Target: High-affinity carbon uptake protein Hat/HatR, from Oscillatoriophycideae; the sequence shown may be one domain of it.

Target sequence: MTQIKSSYQYQVGGSLNGDAPSYVTRKADLEFYKALKGGNFCYVLNSRQMGKSSLRVRTMQKLQAEGIVCVFIDLTGIGTQDATPEKWYAGIFYTLVSGCQLTSKIQWRTWWREHLELLTPIQRLSLFIEEILLVEIKQKIVIFVDEIDRVLSQKFSLDDFFGLIRYCHDQRDTYADYERLTFALLGVATPSDLIQDKTQTPFNIGQAIQLQGF

Starting binder sequence, a 67-residue minibinder: QMTKPQKSLLKFLYDRIEAIEEEIATLNSGDPGSKENQREIQHLKRRIGRLNEYIGIVYEKVAKAAQ

Co-folded model of the target and the binder:
């Protein structure tokens, strides 16, 4: 069950220090950090770019200082609107391998390509997460997926990608290792804009983080 | 006749199953009353089940090519 609470529960400072946006921004920083440290999936989906990149960077730095493995996936760098599904998912895979410092374990490019004709990109990502990523890394892992609204420009459906994220959360009750894996989704969109099959949506689990743009 | 990619994927899948079976054996040789161990064993068995689904995909392709 996801609950969004107003950031105006407290008053801070006097009238001379009445810069409400700055104390509201610090509240969002604390909420985002606490949620991710505690393993809660998070999404920051505002109508405008209201400091999301700065929030992500500050939060990543705090989590990394505590020994949490953090991966940043910038969807603007993964593919253009002309990217094929194979190229797009390969970009996700290579970003995960690199961000988790797994490049020295095996020849990951060869591993990805050898399974091309046998497994779908989603099956390859799922197998990698379950049997390699969570096996090799025993720390908590937080994956930040930024610019999520870029999925709107793809010529193929990304419902399977969001379904994989949902699957990782749902598996926590049966596979304890998934409790160490947390996703944070950031972008300028509504959840209904991003996913066609609402049964696979990750946006009805976890915690919404509100950025105040007044 | 298995292709090189099919052999490679099967080797990966069976190696993973073997490693998981070793973990189960270790947990079974430990505290017999541990509920934590029993939960972990169930998780490991579910992972083996999923690995077997992928193995099934490979064998279906091998059988189809032989016809």
């Amino acid at each position: 069950m996801t609950q969004i609470k107003s950031s105006y529960q407290y008053q801070v400072g006097g009238s001379l220090n009445g810069d409400a946006p700055s104390y509201v921004t610090r509240k969002a920083d604390l909420e985002f950090y606490k949620a991710l440290k505690g393993g809660n999936f998070c999404y920051v989906l505002n109508s405008r770019q209201m400091g999301k990149s700065s929030l992500r960077v500050r939060t990543m730095q705090k989590l990394q200082a505590e020994g949490i493995v953090c991966v940043f996936i910038d969807l603007t760098g993964i593919g253009t609107q002309d990217a094929t599904p194979e190229k797009w998912y390969a970009g996700i895979f290579y970003t995960l391998v690199s961000g988790c410092q797994l490049t020295s374990k095996i020849q990951w490019r060869t591993w990805w390509r050898e399974h091309l004709e046998l497994l779908t990109p989603i099956q390859r990502l799922s197998l990698f997460i379950e049997e390699i990523l969570l096996v090799e890394i025993k720390q908590k892992i937080v994956i930040f997926v930024d610019e999520i609204d870029r999925v709107l420009s793809q010529k193929f459906s990304l419902d399977d990608f969001f379904g994989l994220i949902r699957y990782c959360h749902d598996q926590r009750d049966t596979y304890a290792d998934y409790e160490r894996l947390t996703f944070a989704l950031l972008g300028v969109a509504t959840p209904s804009d991003l996913i066609q099959d609402k049964t696979q949506t990750p946006f009805n689990i976890g915690q919404a983080i509100q950025l105040q743009g007044f | 006749q298995m292709t090189k990619p099919q052999k490679s994927l099967l080797k990966f899948l069976y190696d993973r199953i073997e490693a998981i079976e070793e973990e189960i054996a270790t947990l079974n040789s430990g505290d017999p009353g541990s509920k934590e161990n029993q939960r972990e064993i169930q998780h490991l068995k579910r992972r083996i089940g999923r690995l077997n689904e992928y193995i099934g995909i490979v064998y279906e392709k091998v059988a189809k090519a032989a016809q």

The structures and effects described here are computed by a structural model, not measured; they are likely, but nobody has verified them.

## R47Y

Problem: The working design, meaning the best design so far, is at this point the starting binder. Its R47 sits on the second helix and forms a salt bridge with the target's E131. Is it true, as my colleague thinks, that the R47Y variant is predicted to bind the target more poorly than the working design? I would value your opinion.

Solution: Yes, your colleague is right as far as the prediction goes, and the expected loss is large. The model finds no dependable placement for the variant, so no contacts can be read for Y47. A likely reason is charge: tyrosine is big and aromatic, but it is neutral and cannot replace arginine's salt bridge to an acidic residue. The working design keeps R47.

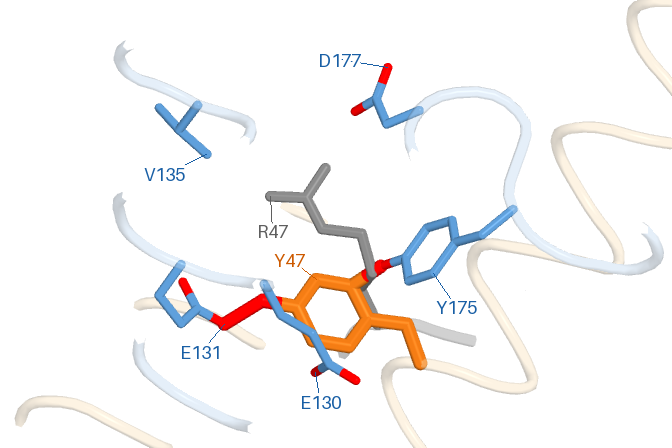
Close-up of R47Y, with the old side chain in gray, the new one in orange and target residues E130, E131, V135, Y175 and D177 in blue. Each close-up shows one of several predicted models, with close polar atoms joined by dashes; the text counts only contacts that most of the models share.

## L9F with S29A

Problem: I wonder if you could help me understand the predicted effect of L9F and S29A, made together, on how well the binder recognises the target. Both positions are on the first helix. L9 lies against the target's H115, L118 and L119, while S29 has no steady contact with the target.

Solution: Recognition is predicted to improve, and both mutations are carried forward. F9 keeps all three of L9's neighbours and adds the target's L127. Elsewhere, the binder's L13 loses its contact with L127, and Y54 loses Q123. A29 still touches nothing on the target. The larger aromatic side chain may account for the wider reach at position 9, but the two mutations arrive together, so the gain cannot be assigned to either one.

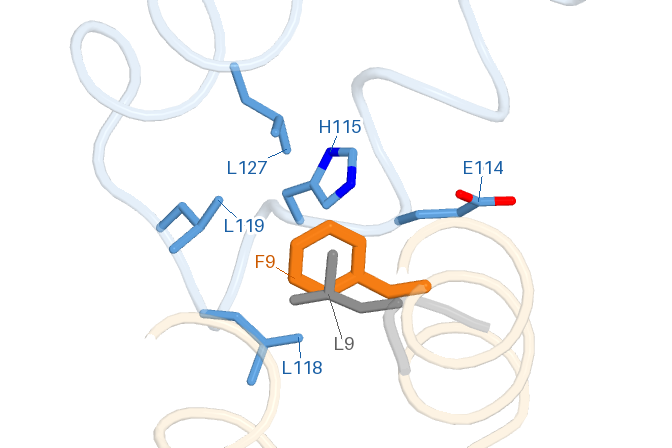
Close-up of L9F, with target residues E114, H115, L118, L119 and L127.

## R47Q

Problem: In the working design, R47 still pairs with the target's E131 and now also rests against Y175, a loop residue of the target. Does R47Q give this binder better predicted affinity for the target than the working design has?

Solution: No, the predicted affinity is much poorer, and R47 stays. The model again offers no trustworthy pose, so what Q47 might touch is unknown. Glutamine is polar and fairly long, but it carries no charge. Its failure, like that of tyrosine, fits the idea that this position needs a positive charge to face E131.

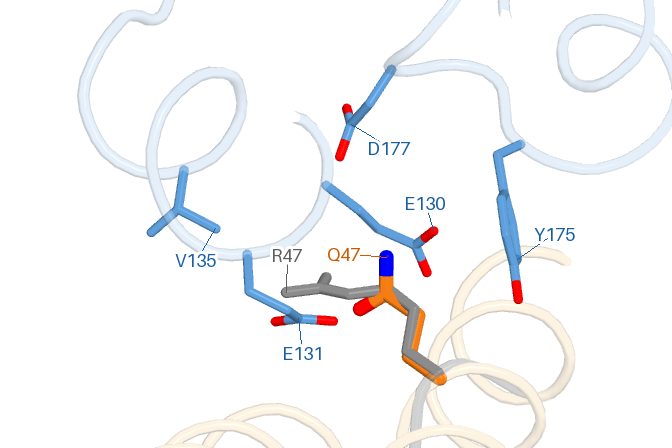
Close-up of R47Q, the variant laid onto the earlier design's pose, with target residues E130, E131, V135, Y175 and D177.

## P5L with F12Y

Problem: Two residues of the first helix change at once. P5 touches the target's E114, and F12 sits against L127 and I132, both hydrophobic. Is it true, as my colleague thinks, that the variant with P5L and F12Y is predicted to bind more poorly than the working design? I would value your opinion.

Solution: Yes, the prediction agrees with your colleague, and by a wide margin. Neither mutation is kept. No reliable arrangement emerges for L5 or Y12. The added hydroxyl of tyrosine may sit badly among hydrophobic neighbours, but this pair alone cannot show whether position 5, position 12 or both are responsible.

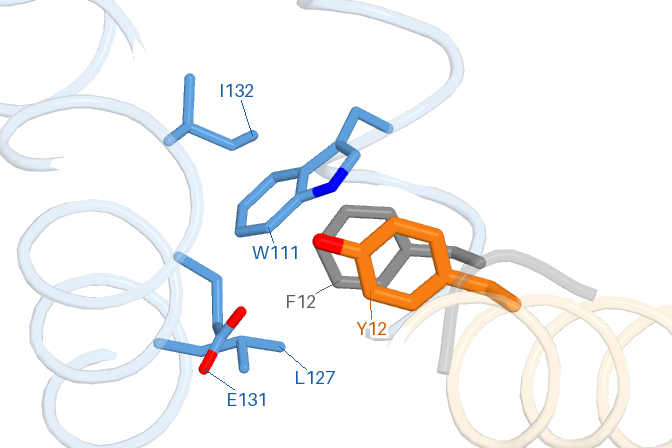
Close-up of F12Y, with target residues W111, L127, E131 and I132.

## L13Y with I57M

Problem: I wonder if you could help me understand how L13Y and I57M, made together, are predicted to affect recognition of the target. L13, on the first helix, has no steady contact with the target in the working design. I57, on the second helix, makes only marginal contact with L118 and L119.

Solution: Recognition is predicted to improve, so both mutations join the working design. Y13 now hydrogen-bonds to the target's H115 and lies against L118, which M57 also touches. R50 gains a hydrogen bond and further contact with S126, and F9 gains E114. In exchange, Q6 loses L118, and F9 loses L119 and L127. Tyrosine can offer both a polar group and an aromatic face, which plausibly suits a histidine beside a leucine. The share owed to each mutation remains unresolved.

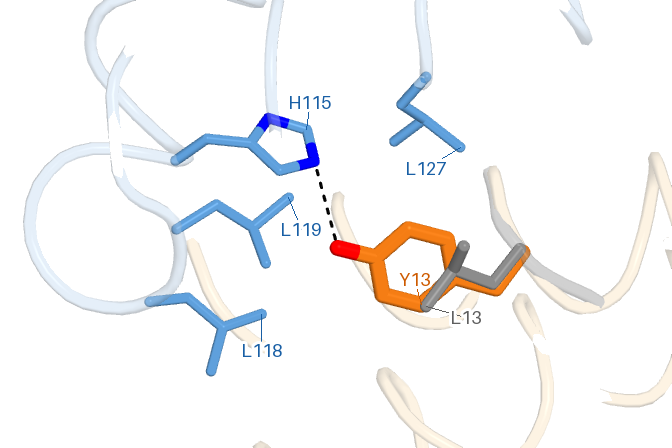
Close-up of L13Y, with target residues H115, L118, L119 and L127.

## L51I with Y54R

Problem: L51 and Y54 are neighbours on the second helix. L51 rests against the target's E131, and Y54 covers L119 and L127. Does combining L51I and Y54R give this binder better predicted affinity than the working design has?

Solution: No, much poorer affinity is predicted, and the working design is unchanged. The model cannot settle on a convincing pose, so neither new residue has contacts to report. Putting a charged arginine where an aromatic ring met two leucines is a plausible cause. The milder change, L51I, cannot be judged from this pair.

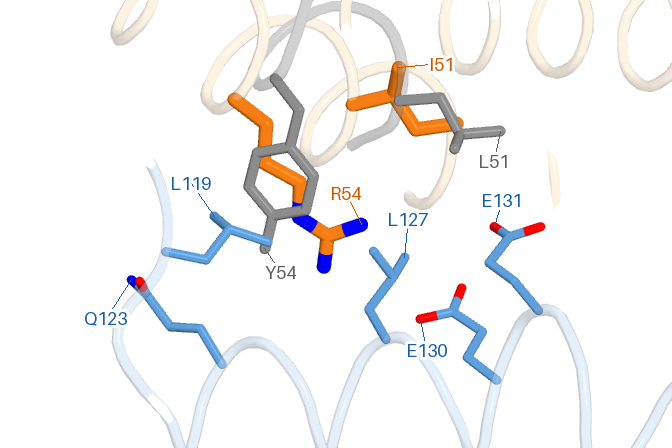
Close-up of Y54R and L51I, with target residues L119, Q123, L127, E130 and E131.

## Y54R

Problem: Here L51 stays as it is and only Y54, which lies against the target's L119 and L127, is replaced. Is it true, as my colleague thinks, that the Y54R variant is predicted to bind the target more poorly than the working design? I would value your opinion.

Solution: Yes, your colleague's view matches the prediction, and the drop is again large. Y54 remains. R54 has no dependable position in the model. This mutation is therefore enough by itself to spoil the predicted binding, probably because a charged chain is a poor partner for the leucines that Y54 covers. The effect of L51I is still unknown.

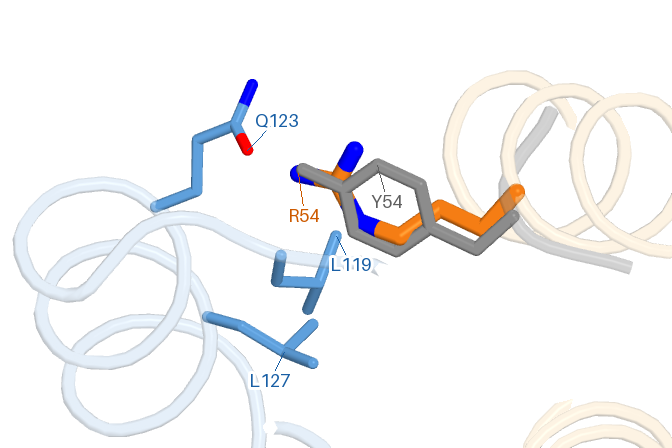
Close-up of Y54R, with target residues L119, Q123 and L127.

## H43Y with Y54F

Problem: I wonder if you could help me understand the predicted effect of H43Y and Y54F, made together, on how well the binder recognises the target. Both are on the second helix. H43 touches the target's Y175, and Y54 touches L119 and L127.

Solution: Recognition is predicted to suffer badly, and neither mutation is adopted. Yet Y43 still meets Y175, and F54 still meets L119 and L127. There are even new polar contacts: R46 forms a salt bridge with E130 and a hydrogen bond to Y175, and K61 forms a salt bridge with E117. On the other side, F12 loses L127, Y13 loses L118 and R16 loses V135. Those losses may contribute, but the contacts do not clearly explain so large a fall, nor do they separate the two mutations.

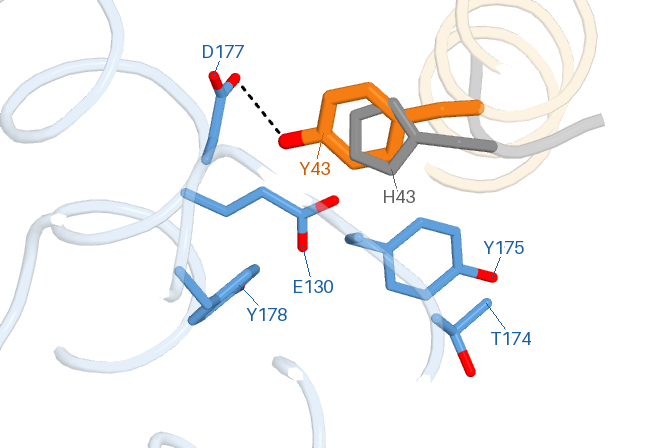
Close-up of H43Y, with target residues E130, T174, Y175, D177 and Y178.

## F12Y

Problem: F12 on the first helix lies against the target's L127 and I132. This time P5 is left alone. Does F12Y give this binder better predicted affinity for the target than the working design has?

Solution: No, poorer affinity is predicted, and F12 is retained. The binder shifts on the target. Y12 keeps I132, adds I106, and hydrogen-bonds to E136 and to the backbone of E131. F9 moves onto I106 and T110 and leaves H115; P5 trades E114 for T110; Y13 loses L118. One reading is that the hydroxyl finds polar partners only in a pose that gives up other favourable contacts. Tyrosine at position 12 is thus unfavourable by itself, although P5L may still have added to the earlier failure.

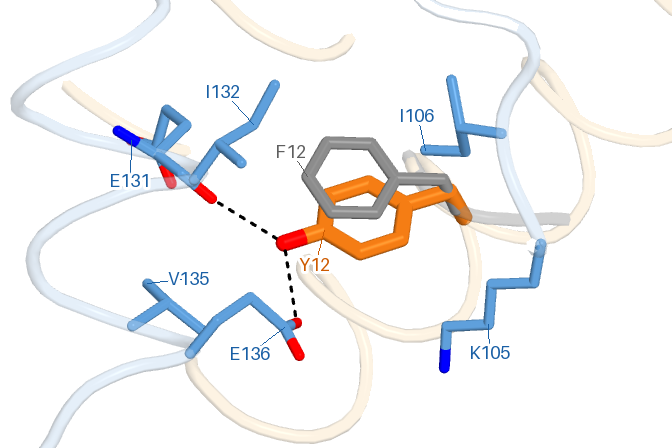
Close-up of F12Y, the old binder laid onto the new pose, with target residues K105, I106, E131, I132, V135 and E136.

## Y54F

Problem: With H43 left in place, only Y54 changes, losing its hydroxyl but keeping its ring. In the working design it touches the target's L119 and L127. Is it true, as my colleague thinks, that the Y54F variant is predicted to bind more poorly than the working design? I would value your opinion.

Solution: Yes, much more poorly, according to the prediction, and Y54 stays. F54 touches the same two leucines as before, so the listed contacts do not explain the result. The hydroxyl seems to matter, but how is not visible here. Since this mutation is damaging alone, H43Y need not be to blame for the failure of the earlier pair.

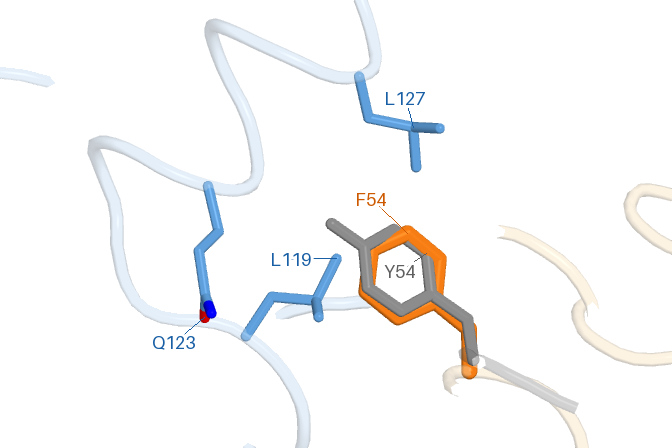
Close-up of Y54F, with target residues L119, Q123 and L127.

## R47T

Problem: I wonder if you could help me understand the predicted effect of R47T on how well the binder recognises the target. In the working design, R47 forms a salt bridge with E131 and also lies against E130.

Solution: Recognition is predicted to suffer severely, and R47 is kept. No credible pose is found, which leaves T47 without contacts to describe. Threonine is short as well as uncharged, so it can neither match arginine's reach nor balance the two glutamates. Loss of positive charge is the inference shared with the tyrosine and glutamine variants.

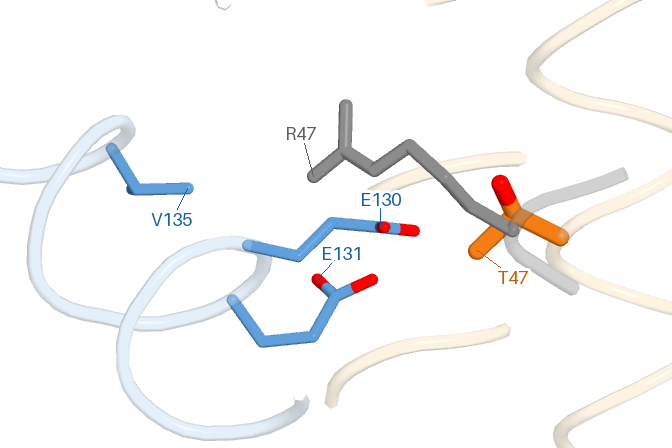
Close-up of R47T, the variant laid onto the earlier design's pose, with target residues E130, E131 and V135.

## R16A with I20M

Problem: R16, on the first helix, forms a salt bridge with the target's E131, hydrogen-bonds to that residue's backbone and touches V135. I20, on the same helix, only grazes E131. Does the combination of R16A and I20M give better predicted affinity than the working design has?

Solution: No, far poorer affinity is predicted, and both original residues remain. The model gives no firm pose for A16 or M20. Removing R16's charge is the likelier cause, since alanine can make neither the salt bridge nor the side-chain hydrogen bond. Still, no variant tests either mutation alone, so this stays an inference.

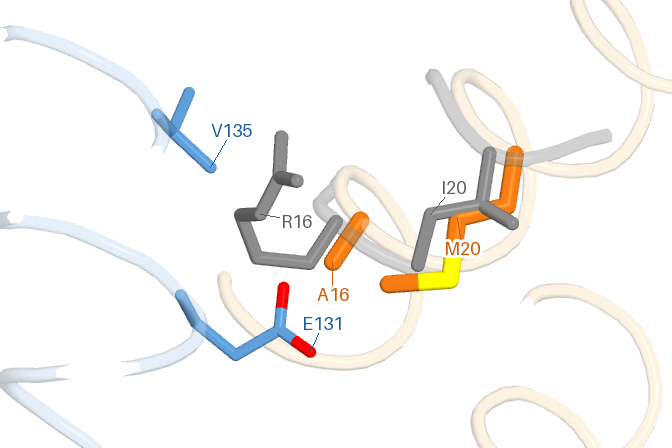
Close-up of R16A and I20M, the variant laid onto the earlier design's pose, with target residues E131 and V135.

## F9L

Problem: Position 9 returns to the leucine of the starting binder, now with Y13 and M57 present. In the working design, F9 touches the target's E114, H115 and L118. Is it true, as my colleague thinks, that the F9L variant is predicted to bind more poorly than the working design? I would value your opinion.

Solution: No, it is predicted to bind much more strongly, and L9 enters the working design. L9 keeps E114 and H115 but gives up L118, while F12 loses L127. Fewer contacts would not suggest a gain, so the contacts leave this result unexplained. Perhaps the smaller side chain fits better now that its surroundings have changed.

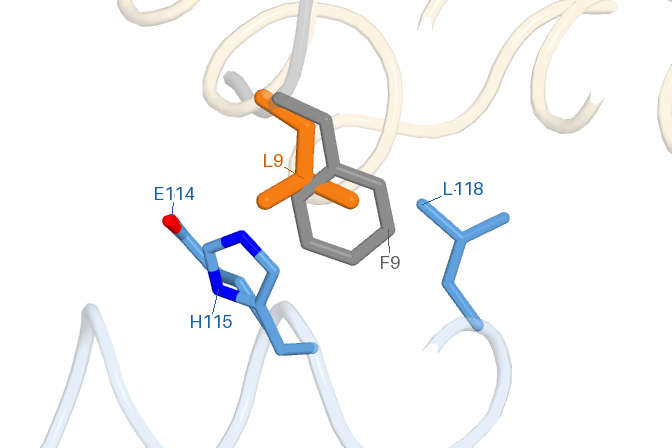
Close-up of F9L, with target residues E114, H115 and L118.

## E40L

Problem: I wonder if you could help me understand the predicted effect of E40L on how well the binder recognises the target. E40 is on the second helix and has no steady contact with the target.

Solution: Recognition looks essentially the same in the prediction, and the working design keeps E40. L40 makes no steady contact with the target either. That probably explains the small effect: exchanging a charged residue for a hydrophobic one matters little to the interface when neither takes part in it.

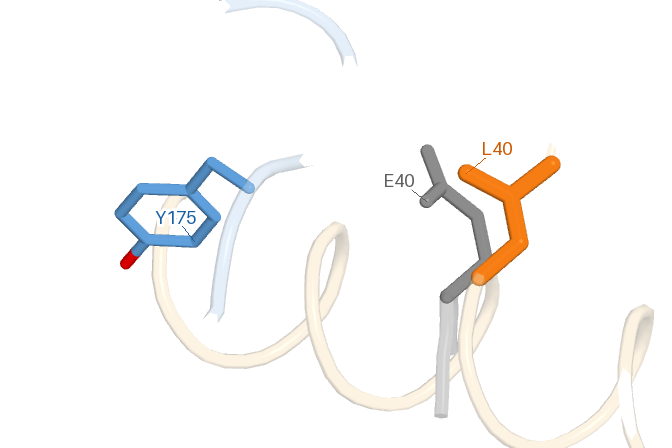
Close-up of E40L, with target residue Y175.

## Y13F with R47H

Problem: Y13, on the first helix, hydrogen-bonds to the target's H115 and touches L118. R47, on the second, forms a salt bridge with E131 and lies against E130. Does the pair Y13F and R47H give this binder better predicted affinity than the working design has?

Solution: No, much poorer affinity is predicted, and neither mutation is taken up. The model yields no pose firm enough to show contacts for F13 or H47. Phenylalanine lacks the hydroxyl needed for a side-chain hydrogen bond, and histidine is shorter than arginine and mostly uncharged at neutral pH. Either change could hurt, and the pair does not tell them apart.

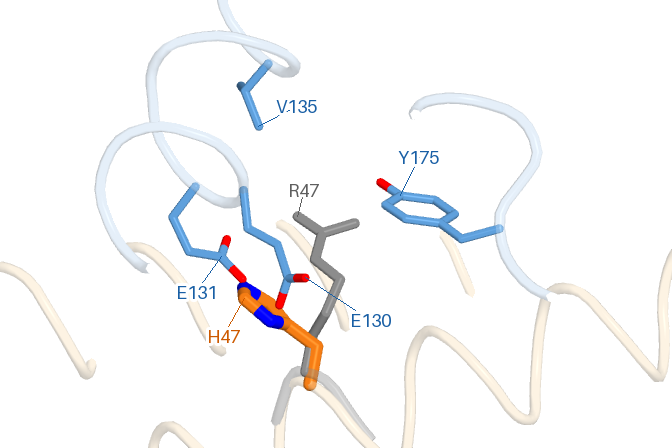
Close-up of R47H, the variant laid onto the earlier design's pose, with target residues E130, E131, V135 and Y175.

## Y13K

Problem: Now R47 is untouched and only Y13, with its hydrogen bond to H115 and its contact with L118, is replaced. Is it true, as my colleague thinks, that the Y13K variant is predicted to bind the target more poorly than the working design? I would value your opinion.

Solution: Yes, the prediction sides with your colleague, and the loss is large. Y13 stays. K13 cannot be placed with any assurance. Lysine is polar and charged but has no aromatic ring, so it is probably a poor substitute beside L118.

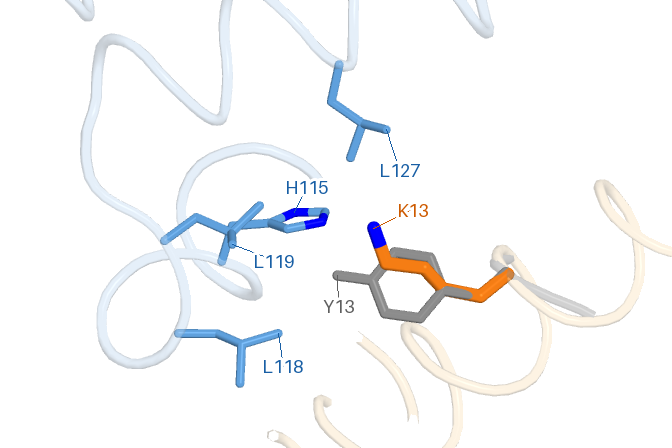
Close-up of Y13K, the variant laid onto the earlier design's pose, with target residues H115, L118, L119 and L127.

## The overall best

The best design overall is the one that carries F9L. It differs from the starting binder by L13Y, S29A and I57M, with position 9 back to leucine, and is predicted to bind far better than the start.

Final binder sequence: QMTKPQKSLLKFYYDRIEAIEEEIATLNAGDPGSKENQREIQHLKRRIGRLNEYIGMVYEKVAKAAQ

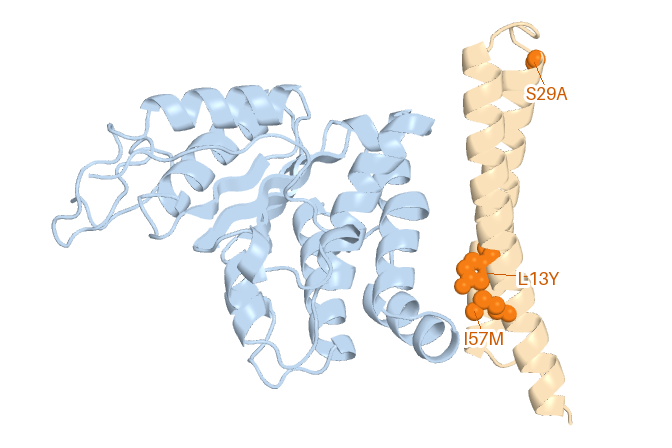
The whole final complex, with the target in pale blue, the binder in pale orange and the side chains that differ from the start shown as orange spheres.

## What this target wants from a binder

The predictions favor two binder helices that answer a target surface where leucines lie among glutamates. Arginine at position 47 has the clearest support: tyrosine, glutamine and threonine each fail alone, and histidine fails alongside Y13F. A positive charge facing E130 and E131 is the likely need. R16 also pairs with E131 and is best kept, though its replacement was only tried with I20M.

Aromatic residues suit the hydrophobic parts. Position 12 favors phenylalanine, near W111 and I132, over tyrosine. Position 54 favors tyrosine over L119 and L127; arginine and even phenylalanine are predicted to be much worse, the latter for no visible reason. At position 13, tyrosine serves both H115 and L118, and lysine is to be avoided. Phenylalanine there remains doubtful, because it was tried only with R47H.

Leucine is favored at position 9 once Y13 and M57 are present. M57 touches L118, but its own benefit is not separated from that of Y13. The effects of P5L, S29A, H43Y and L51I are likewise unresolved. Position 40, away from the interface, appears tolerant of change.

In short, the predictions favor keeping the arginines opposite the glutamates, keeping charge away from the leucines, and treating even a single hydroxyl as significant.